# Substitutions in a nanobody against a pRiA4b Orf3-like protein

The target is a plasmid pRiA4b Orf3-like domain-containing protein from Streptosporangiaceae.

Target sequence: MDTIHQLKVSLRGVQPVVWRRVHVASTANLWELHCIIQAAMGWENIHLHVFVKDWIEYGDNAKSGYDVTLARLLPKAGARLAYRYDFGDRWDHDIEVEKIHRPAKNVAYPRCSAGGRACPPEDSGGRALSGSAACP

Starting nanobody, numbered sequentially along the chain: QVQLQESGGGLVQAGGSLRLSCAASGSSFRINSMGWYRQAPGKQREFVAISSGDGTNYAGSVKGRFTISRDNAKNTVYLQMNSLEPEDTAVYYCNVFLRFAFYWGQGTQVTVSA

Here is the predicted structure of the unmutated complex.
């Protein structure tokens, strides 16, 4: 029986804090999670990325994330995962499992349910931004 | 809505080759990543290959034997499968991520006989 990971994804080093709440099938692998984060942040997936858990890196130039699921890597609420996009601009994120729940009836997943602030434009040099957009 | 059409599957002897194709239609947006997964009977679906904005990636079990490529003008991804082994027998699925949704093809059967 499939469950949903409710994740809070927060961008480090940008004030005010940029964050998104996404709901992702627990069977999703780390590549799928990367795609979801890119879409939630409004980025175009044109740079390298890495996830880090317990000093183990998954992604580009690291261990494969394609065979690693959220259910296996992040099995409980409160579990945390680091995510870096663009090794030059270093968009670092904190990902926290807020809860693991059953799919809601008639709701498509993945889903972004909440967020704060617009993300920095890609290739902006890691600068803070003024923003108004959150999840659609 | 994105629609995916796979083709190119079939029966082949071990050591042979097949070329799979997956054409995406119904989207006005450029599709950044397209890829392939496979599922053998009684097993979980597993990653095979992906072509994305930052390059290509392969499962270890197919690296050096399979080559992913794409024709962006046609929104089509290809999987050239060489030196096929019986263990490659599976249904091969095309996969696309676009606009916060994953799209899957219906699958094409590849059967490799000893």

All structures and outcomes described here are computed predictions, and none has been measured in the laboratory.

## 1. Ile50Val/Ser52Ile

With Ile50Val/Ser52Ile in CDR2, predicted affinity falls relative to the starting nanobody, which remains the parent. Val50 keeps the contacts that Ile50 makes with target Trp31 and Tyr66, while Ile52 retains the serine's contact with target Trp31 and also reaches Asn45. Neither position loses a partner, so the contacts do not explain the decline.

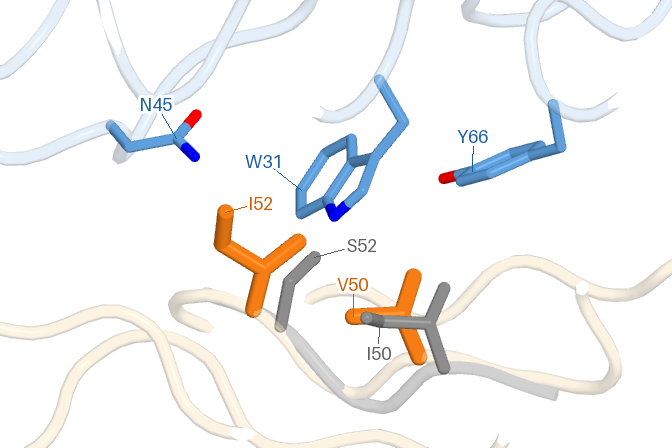
Ile50Val/Ser52Ile beside target Trp31, Asn45 and Tyr66, with old side chains in gray, new ones in orange and target residues in blue. Here and below, any dashes link polar atoms that lie close in one sampled model; only those that persist from model to model count as bonds in the text.

## 2. Phe100Tyr

Phe100Tyr, in CDR3, makes predicted affinity fall sharply. The parent's Phe100 lies against a largely nonpolar target patch formed by helical Ile36, Ala39 and Ala40 together with Pro110, Arg111 and Cys112. The mutant cannot be placed reliably on the target. Tyrosine adds only a hydroxyl, which suggests that the patch lacks either room or a hydrogen-bond partner for it.

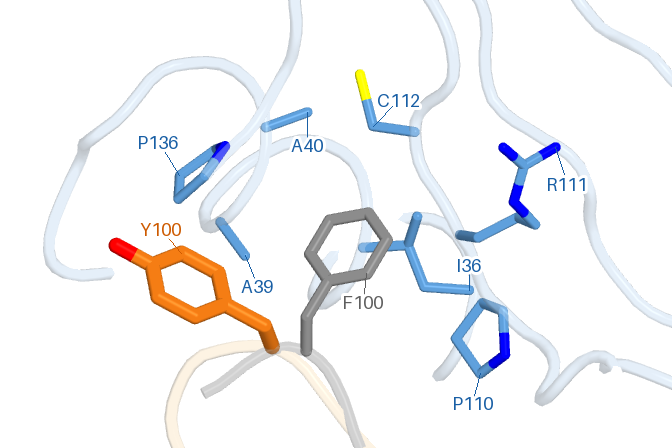
Phe100Tyr among target Ile36, Ala39, Ala40, Pro110, Arg111 and Cys112.

## 3. Ser52Trp

Ser52Trp increases predicted affinity, and this mutant becomes the parent. Where the small CDR2 serine touches only target Trp31, tryptophan also reaches the target loop at Asn45, His47 and Leu48. Nearby, binder Asn57 gains a hydrogen bond to target Tyr66. The broad indole ring probably helps by covering surface that serine leaves open.

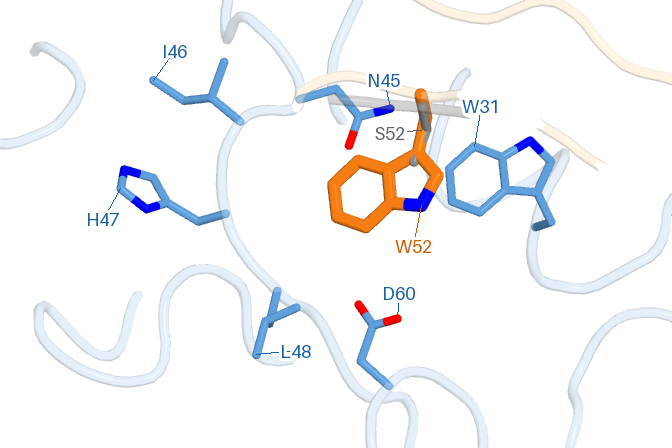
Ser52Trp with target Trp31, Asn45, Ile46, His47 and Leu48.

## 4. Ser33Tyr/Phe102Tyr

Ser33Tyr/Phe102Tyr brings a large decrease in predicted affinity. In the parent, Ser33 of CDR1 only grazes target Trp31, whereas Phe102 of CDR3 rests on target Glu32, Cys35, Ile36 and Pro110. No dependable complex emerges for the mutant. Crowding at position 33 or a poorly accommodated hydroxyl at 102 could be responsible, but the pair does not separate them.

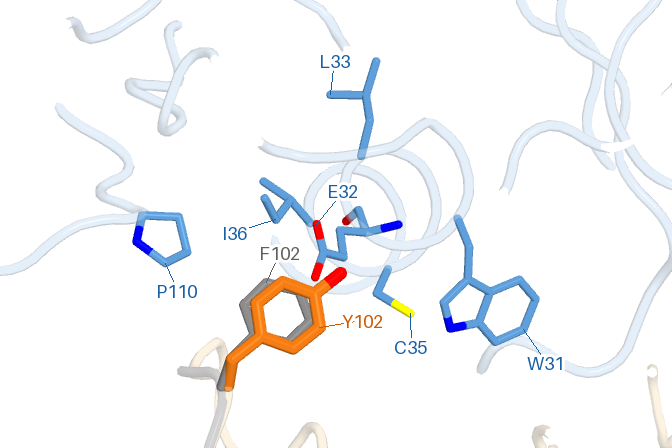
Phe102Tyr, laid onto the parent's pose, near target Glu32, Cys35, Ile36 and Pro110.

## 5. Phe100Ile

For Phe100Ile, predicted affinity falls steeply. The substitution removes the ring that spans the target's Ile36 helix and its Pro110 to Cys112 segment, and the mutant's placement is uncertain. Isoleucine is also hydrophobic, so the patch seems to need something more specific, probably the reach and flat shape of phenylalanine.

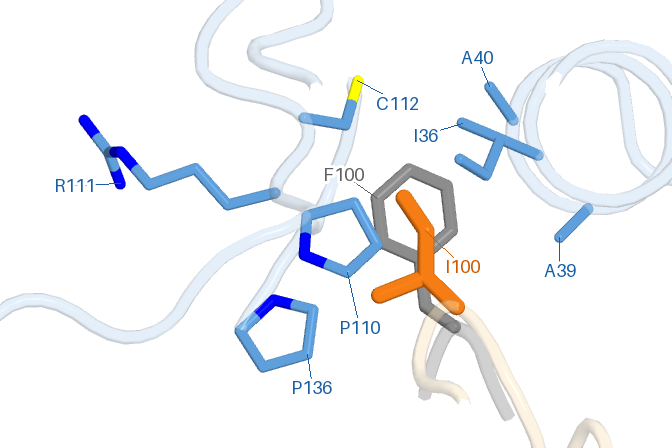
Phe100Ile beside target Ile36, Ala39, Ala40 and Pro110 to Cys112.

## 6. Ile50Leu/Phe102Met

Combining Ile50Leu/Phe102Met decreases predicted affinity greatly. The parent's Ile50 touches target Trp31 and Tyr66, and its Phe102 covers the target helix around Cys35. The mutant has no trustworthy binding geometry. Both substitutions preserve nonpolar character, so shape may be the problem, through either shifted branching at 50 or a flexible chain replacing the ring at 102.

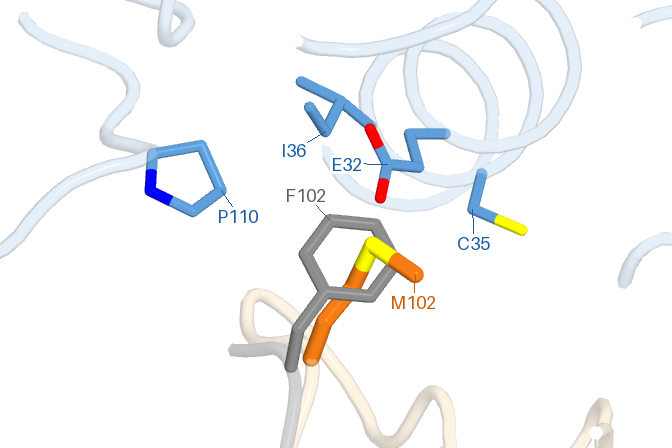
Phe102Met with target Glu32, Cys35, Ile36 and Pro110.

## 7. Asn57Glu/Phe102Asp

With Asn57Glu/Phe102Asp, predicted affinity falls far below the parent's, and the nanobody sits differently on the target. Position 57 trades its hydrogen bond to target Tyr66 for bonds to target His47 and the Leu48 backbone, but the glutamate lies near the like charge of target Asp86. Asp102 forms salt bridges with target Arg84 and Arg90 in place of phenylalanine's contacts around the helix. These new polar interactions apparently fail to compensate for the original packing.

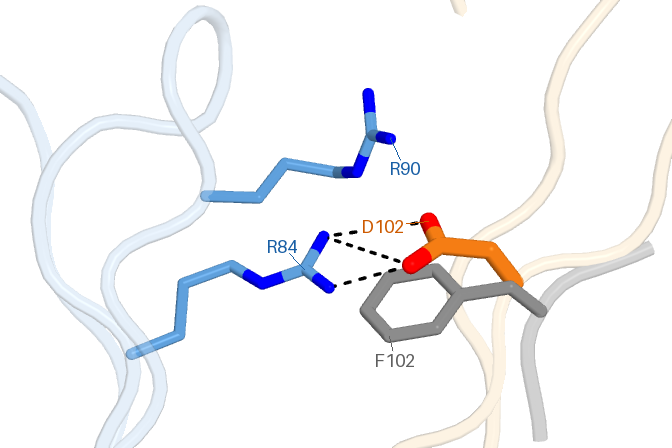
Phe102Asp near target Arg84 and Arg90, with the parent laid onto the mutant's pose.

## 8. Phe97Tyr/Phe100Tyr

The CDR3 pair Phe97Tyr/Phe100Tyr causes a steep fall in predicted affinity. In the parent, Phe97 presses against target Cys35, Ile36 and Ala39, sharing a helix with Phe100. With hydroxyls on both rings, the complex cannot be modelled with confidence. Phe100Tyr alone is already very costly in mutant 2, so this says little about tyrosine at 97.

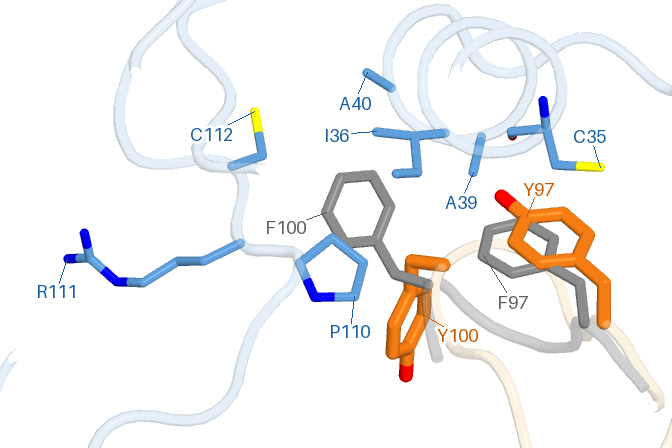
Phe97Tyr/Phe100Tyr, laid onto the parent's pose, with target Cys35, Ile36, Ala39 and Pro110.

## 9. Phe97Ile/Phe100Tyr

Phe97Ile/Phe100Tyr also decreases predicted affinity sharply. Both of the phenylalanines that meet target Ile36 and Ala39 are altered, and the mutant finds no reliable arrangement. The presence of Phe100Tyr again obscures what the substitution at 97 does.

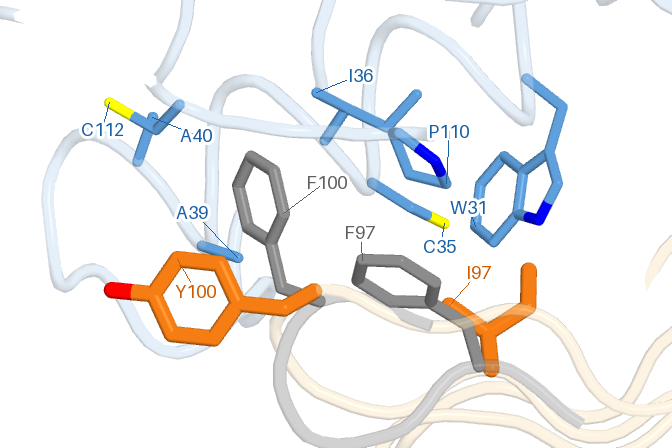
Phe97Ile/Phe100Tyr, laid onto the parent's pose, near target Cys35, Ile36, Ala39 and Ala40.

## 10. Ile50Ser/Asn57Val

With Ile50Ser/Asn57Val, predicted affinity rises greatly, and both substitutions join Trp52 in the new parent. Ser50 gives up isoleucine's contact with target Tyr66 but stays against target Trp31 and now hydrogen-bonds to it. Val57 loses asparagine's hydrogen bond to Tyr66, yet touches target Trp31 and Asp60 as well as that ring. Exchanging the polar and nonpolar positions may suit these aromatic residues better, though neither substitution can be credited alone.

The surroundings adjust too. Framework Tyr37 gains packing and a hydrogen bond with target Glu32, while binder Glu46 approaches the like-charged target Asp67. Binder Trp52 leaves target Trp31 and His47, and binder Asn32 loses its hydrogen bond to the backbone of target Glu44.

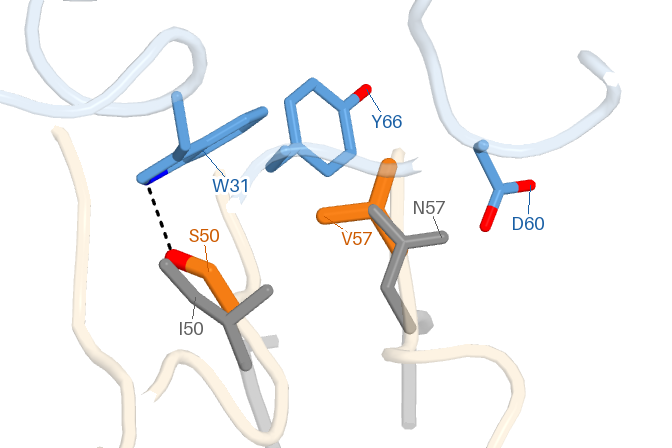
Ile50Ser/Asn57Val beside target Trp31, Asp60 and Tyr66.

## 11. Arg30Gly/Trp52Tyr

Arg30Gly/Trp52Tyr produces a large fall in predicted affinity. In CDR1, Arg30's salt bridge to target Glu44 disappears, and glycine makes no lasting contact. The parent's Trp52 lies against target Cys35, Gln38, Glu44 and Asn45, with a backbone hydrogen bond to Asn45, whereas Tyr52 touches only target Trp31 and Asn45. The lost charge pair, the smaller ring or both could account for the result.

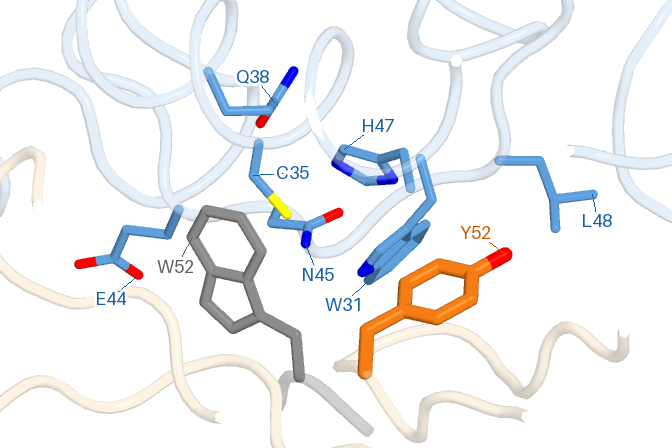
Trp52Tyr with target Trp31, Cys35, Gln38, Glu44 and Asn45.

## 12. Phe100Val

After Phe100Val, predicted affinity decreases steeply, and the nanobody's position is uncertain. Valine is probably too short to reach from target Ile36 and Ala39 across to Pro110 and Cys112 as phenylalanine does. Together with the tyrosine and isoleucine results, this points to a site that prefers a flat ring without a polar tip.

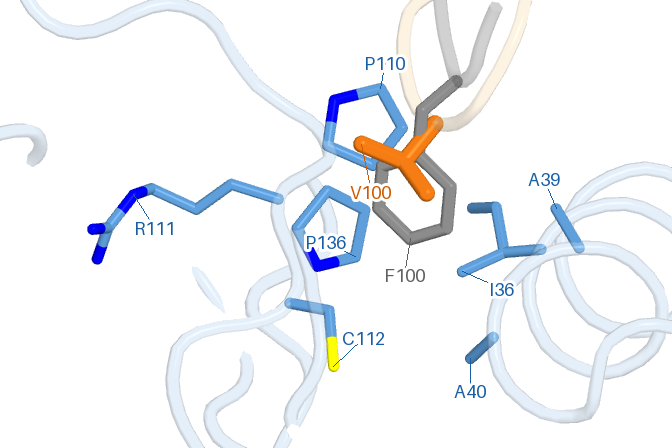
Phe100Val among target Ile36, Ala39, Ala40, Pro110 and Cys112.

## 13. Phe97Ile

Phe97Ile on its own makes predicted affinity fall sharply. The parent's ring sits on target Cys35, Ile36 and Ala39, while the mutant yields no convincing complex. This substitution is therefore costly even with Phe100 intact, perhaps because a side chain that branches close to the backbone cannot cover the same helical surface.

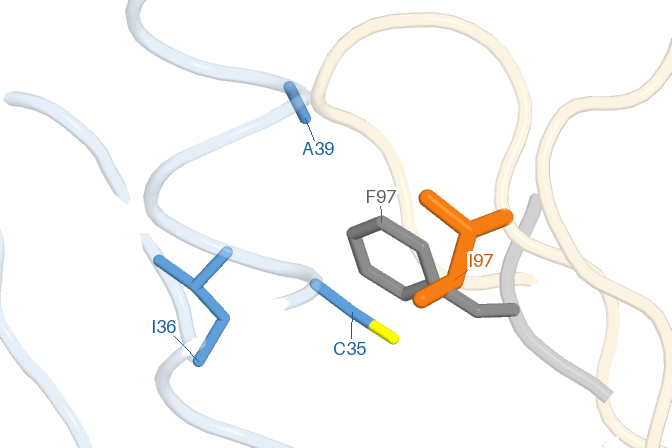
Phe97Ile beside target Cys35, Ile36 and Ala39.

## 14. Ser33Asp/Val57Tyr

For Ser33Asp/Val57Tyr, predicted affinity decreases by a wide margin. The parent's Ser33 lightly brushes target Trp31 and Cys35, and its Val57 fits against target Trp31, Asp60 and Tyr66. The mutant cannot be positioned reliably. Aspartate may bring charge too near a nonpolar surface, or tyrosine may be too bulky for valine's place.

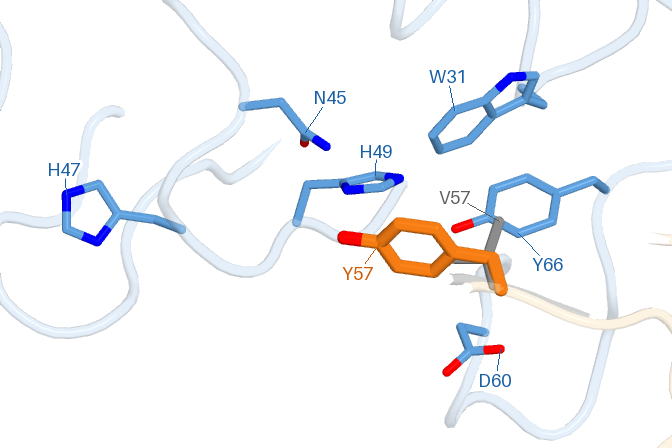
Val57Tyr, laid onto the parent's pose, near target Trp31, His47, Asp60 and Tyr66.

## 15. Gly53Asn/Gly55Arg

Gly53Asn/Gly55Arg increases predicted affinity and is carried forward as the parent. Neither CDR2 glycine has a persistent target contact. Asn53 now hydrogen-bonds to the backbone of target Glu44, and Arg55 lies along target Ile46, His47 and Leu48, showing that arginine can supply packing surface without a salt bridge. Fuller engagement of this loop plausibly explains the gain, although each substitution's share is unknown.

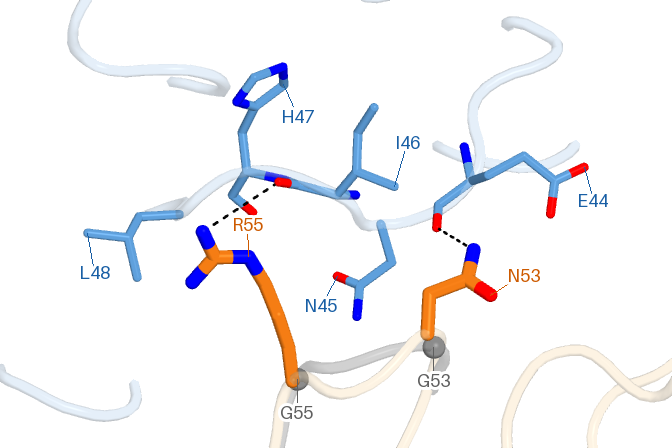
Gly53Asn/Gly55Arg with target residues Glu44 to Leu48.

## 16. Arg30Asn/Arg55Ile

Arg30Asn/Arg55Ile leaves predicted affinity essentially unchanged, so the parent is kept. Asn30 loses the salt bridge to target Glu44 and finds no stable partner, while Ile55 retains contact with target Ile46 and His47 but not Leu48. Unless the substitutions offset each other, the salt bridge appears dispensable. That makes Trp52Tyr the likelier cause in mutant 11, though glycine at 30 could carry its own cost.

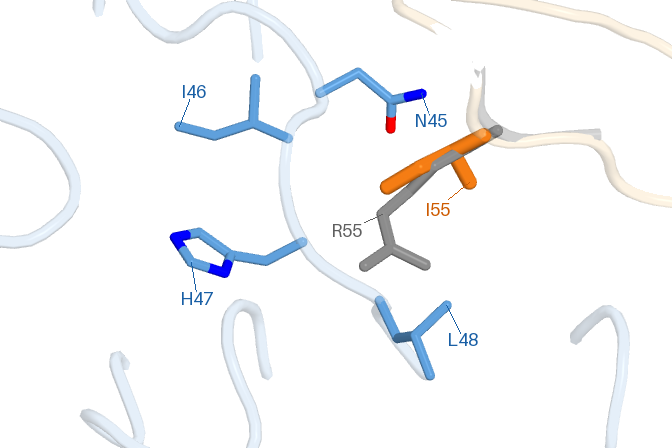
Arg55Ile beside target Asn45, Ile46, His47 and Leu48.

## 17. Phe102Leu

With Phe102Leu, predicted affinity falls greatly. Leucine still reaches target Pro110 but loses phenylalanine's contacts with Glu32, Cys35 and Ile36. Binder Phe97 also changes partners, gaining target Glu32 and losing Ala39. The ring at 102 thus seems both to cover the helix and to help position its aromatic neighbor.

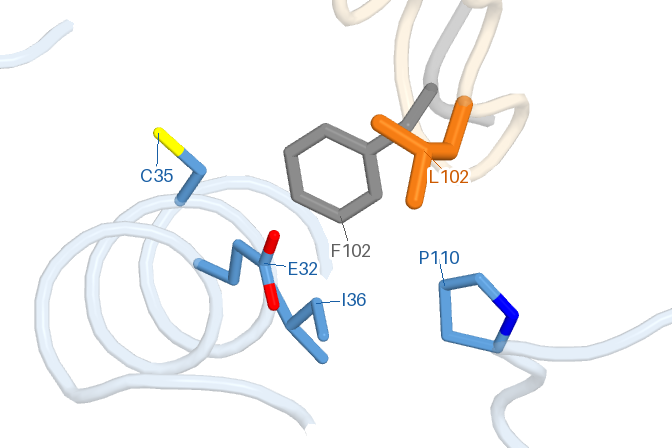
Phe102Leu with target Glu32, Cys35, Ile36 and Pro110.

## The resulting design

The best design overall is mutant 15, which carries Ile50Ser/Ser52Trp/Gly53Asn/Gly55Arg/Asn57Val, all in CDR2. Its predicted affinity is far above that of the starting nanobody, and its interface is modelled with confidence.

Final sequence: QVQLQESGGGLVQAGGSLRLSCAASGSSFRINSMGWYRQAPGKQREFVASSWNDRTVYAGSVKGRFTISRDNAKNTVYLQMNSLEPEDTAVYYCNVFLRFAFYWGQGTQVTVSA

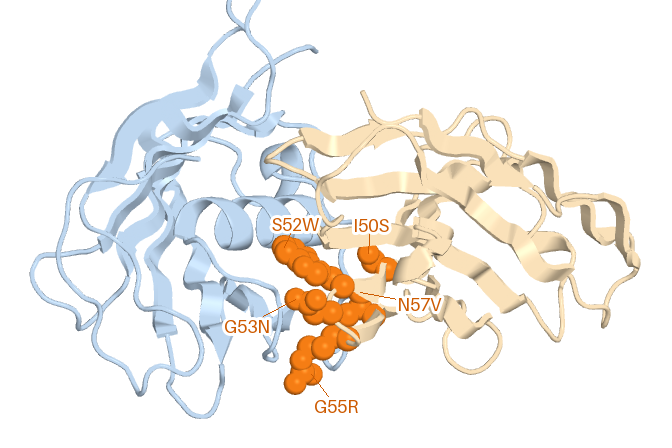
The whole final complex, with the target in pale blue, the binder in pale orange and side chains that differ from the start as orange spheres.

## What this target wants from a binder

The predictions favor phenylalanines at binder positions 97, 100 and 102, covering the target helix from Glu32 to Ala40 and the adjoining Pro110 to Cys112 segment. Single substitutions at each position indicate that an aliphatic side chain is a poor stand-in, and at 100 even tyrosine is strongly disfavored.

In CDR2, they favor a large tryptophan at 52, along with a small hydrogen-bonding serine at 50 paired with a compact valine at 57, next to target Trp31 and Tyr66. Asn53 and Arg55 together extend the interface along the target's Glu44 to Leu48 loop. Positive charge at binder positions 30 and 55 looks optional, since the two can be replaced together with little predicted change.

The modelled interface also draws on unchanged residues whose importance remains untested. Framework Tyr37 hydrogen-bonds to target Asn29 and Glu32, framework Phe47 meets target Trp31 and Tyr66, and binder Tyr58 and Lys63 engage target Asp60.

Above all, the predictions argue against shrinking the CDR3 rings or making them more polar. They also suggest avoiding bulk or negative charge at binder positions 33 and 57, and a smaller ring at 52, although that evidence comes only from paired substitutions.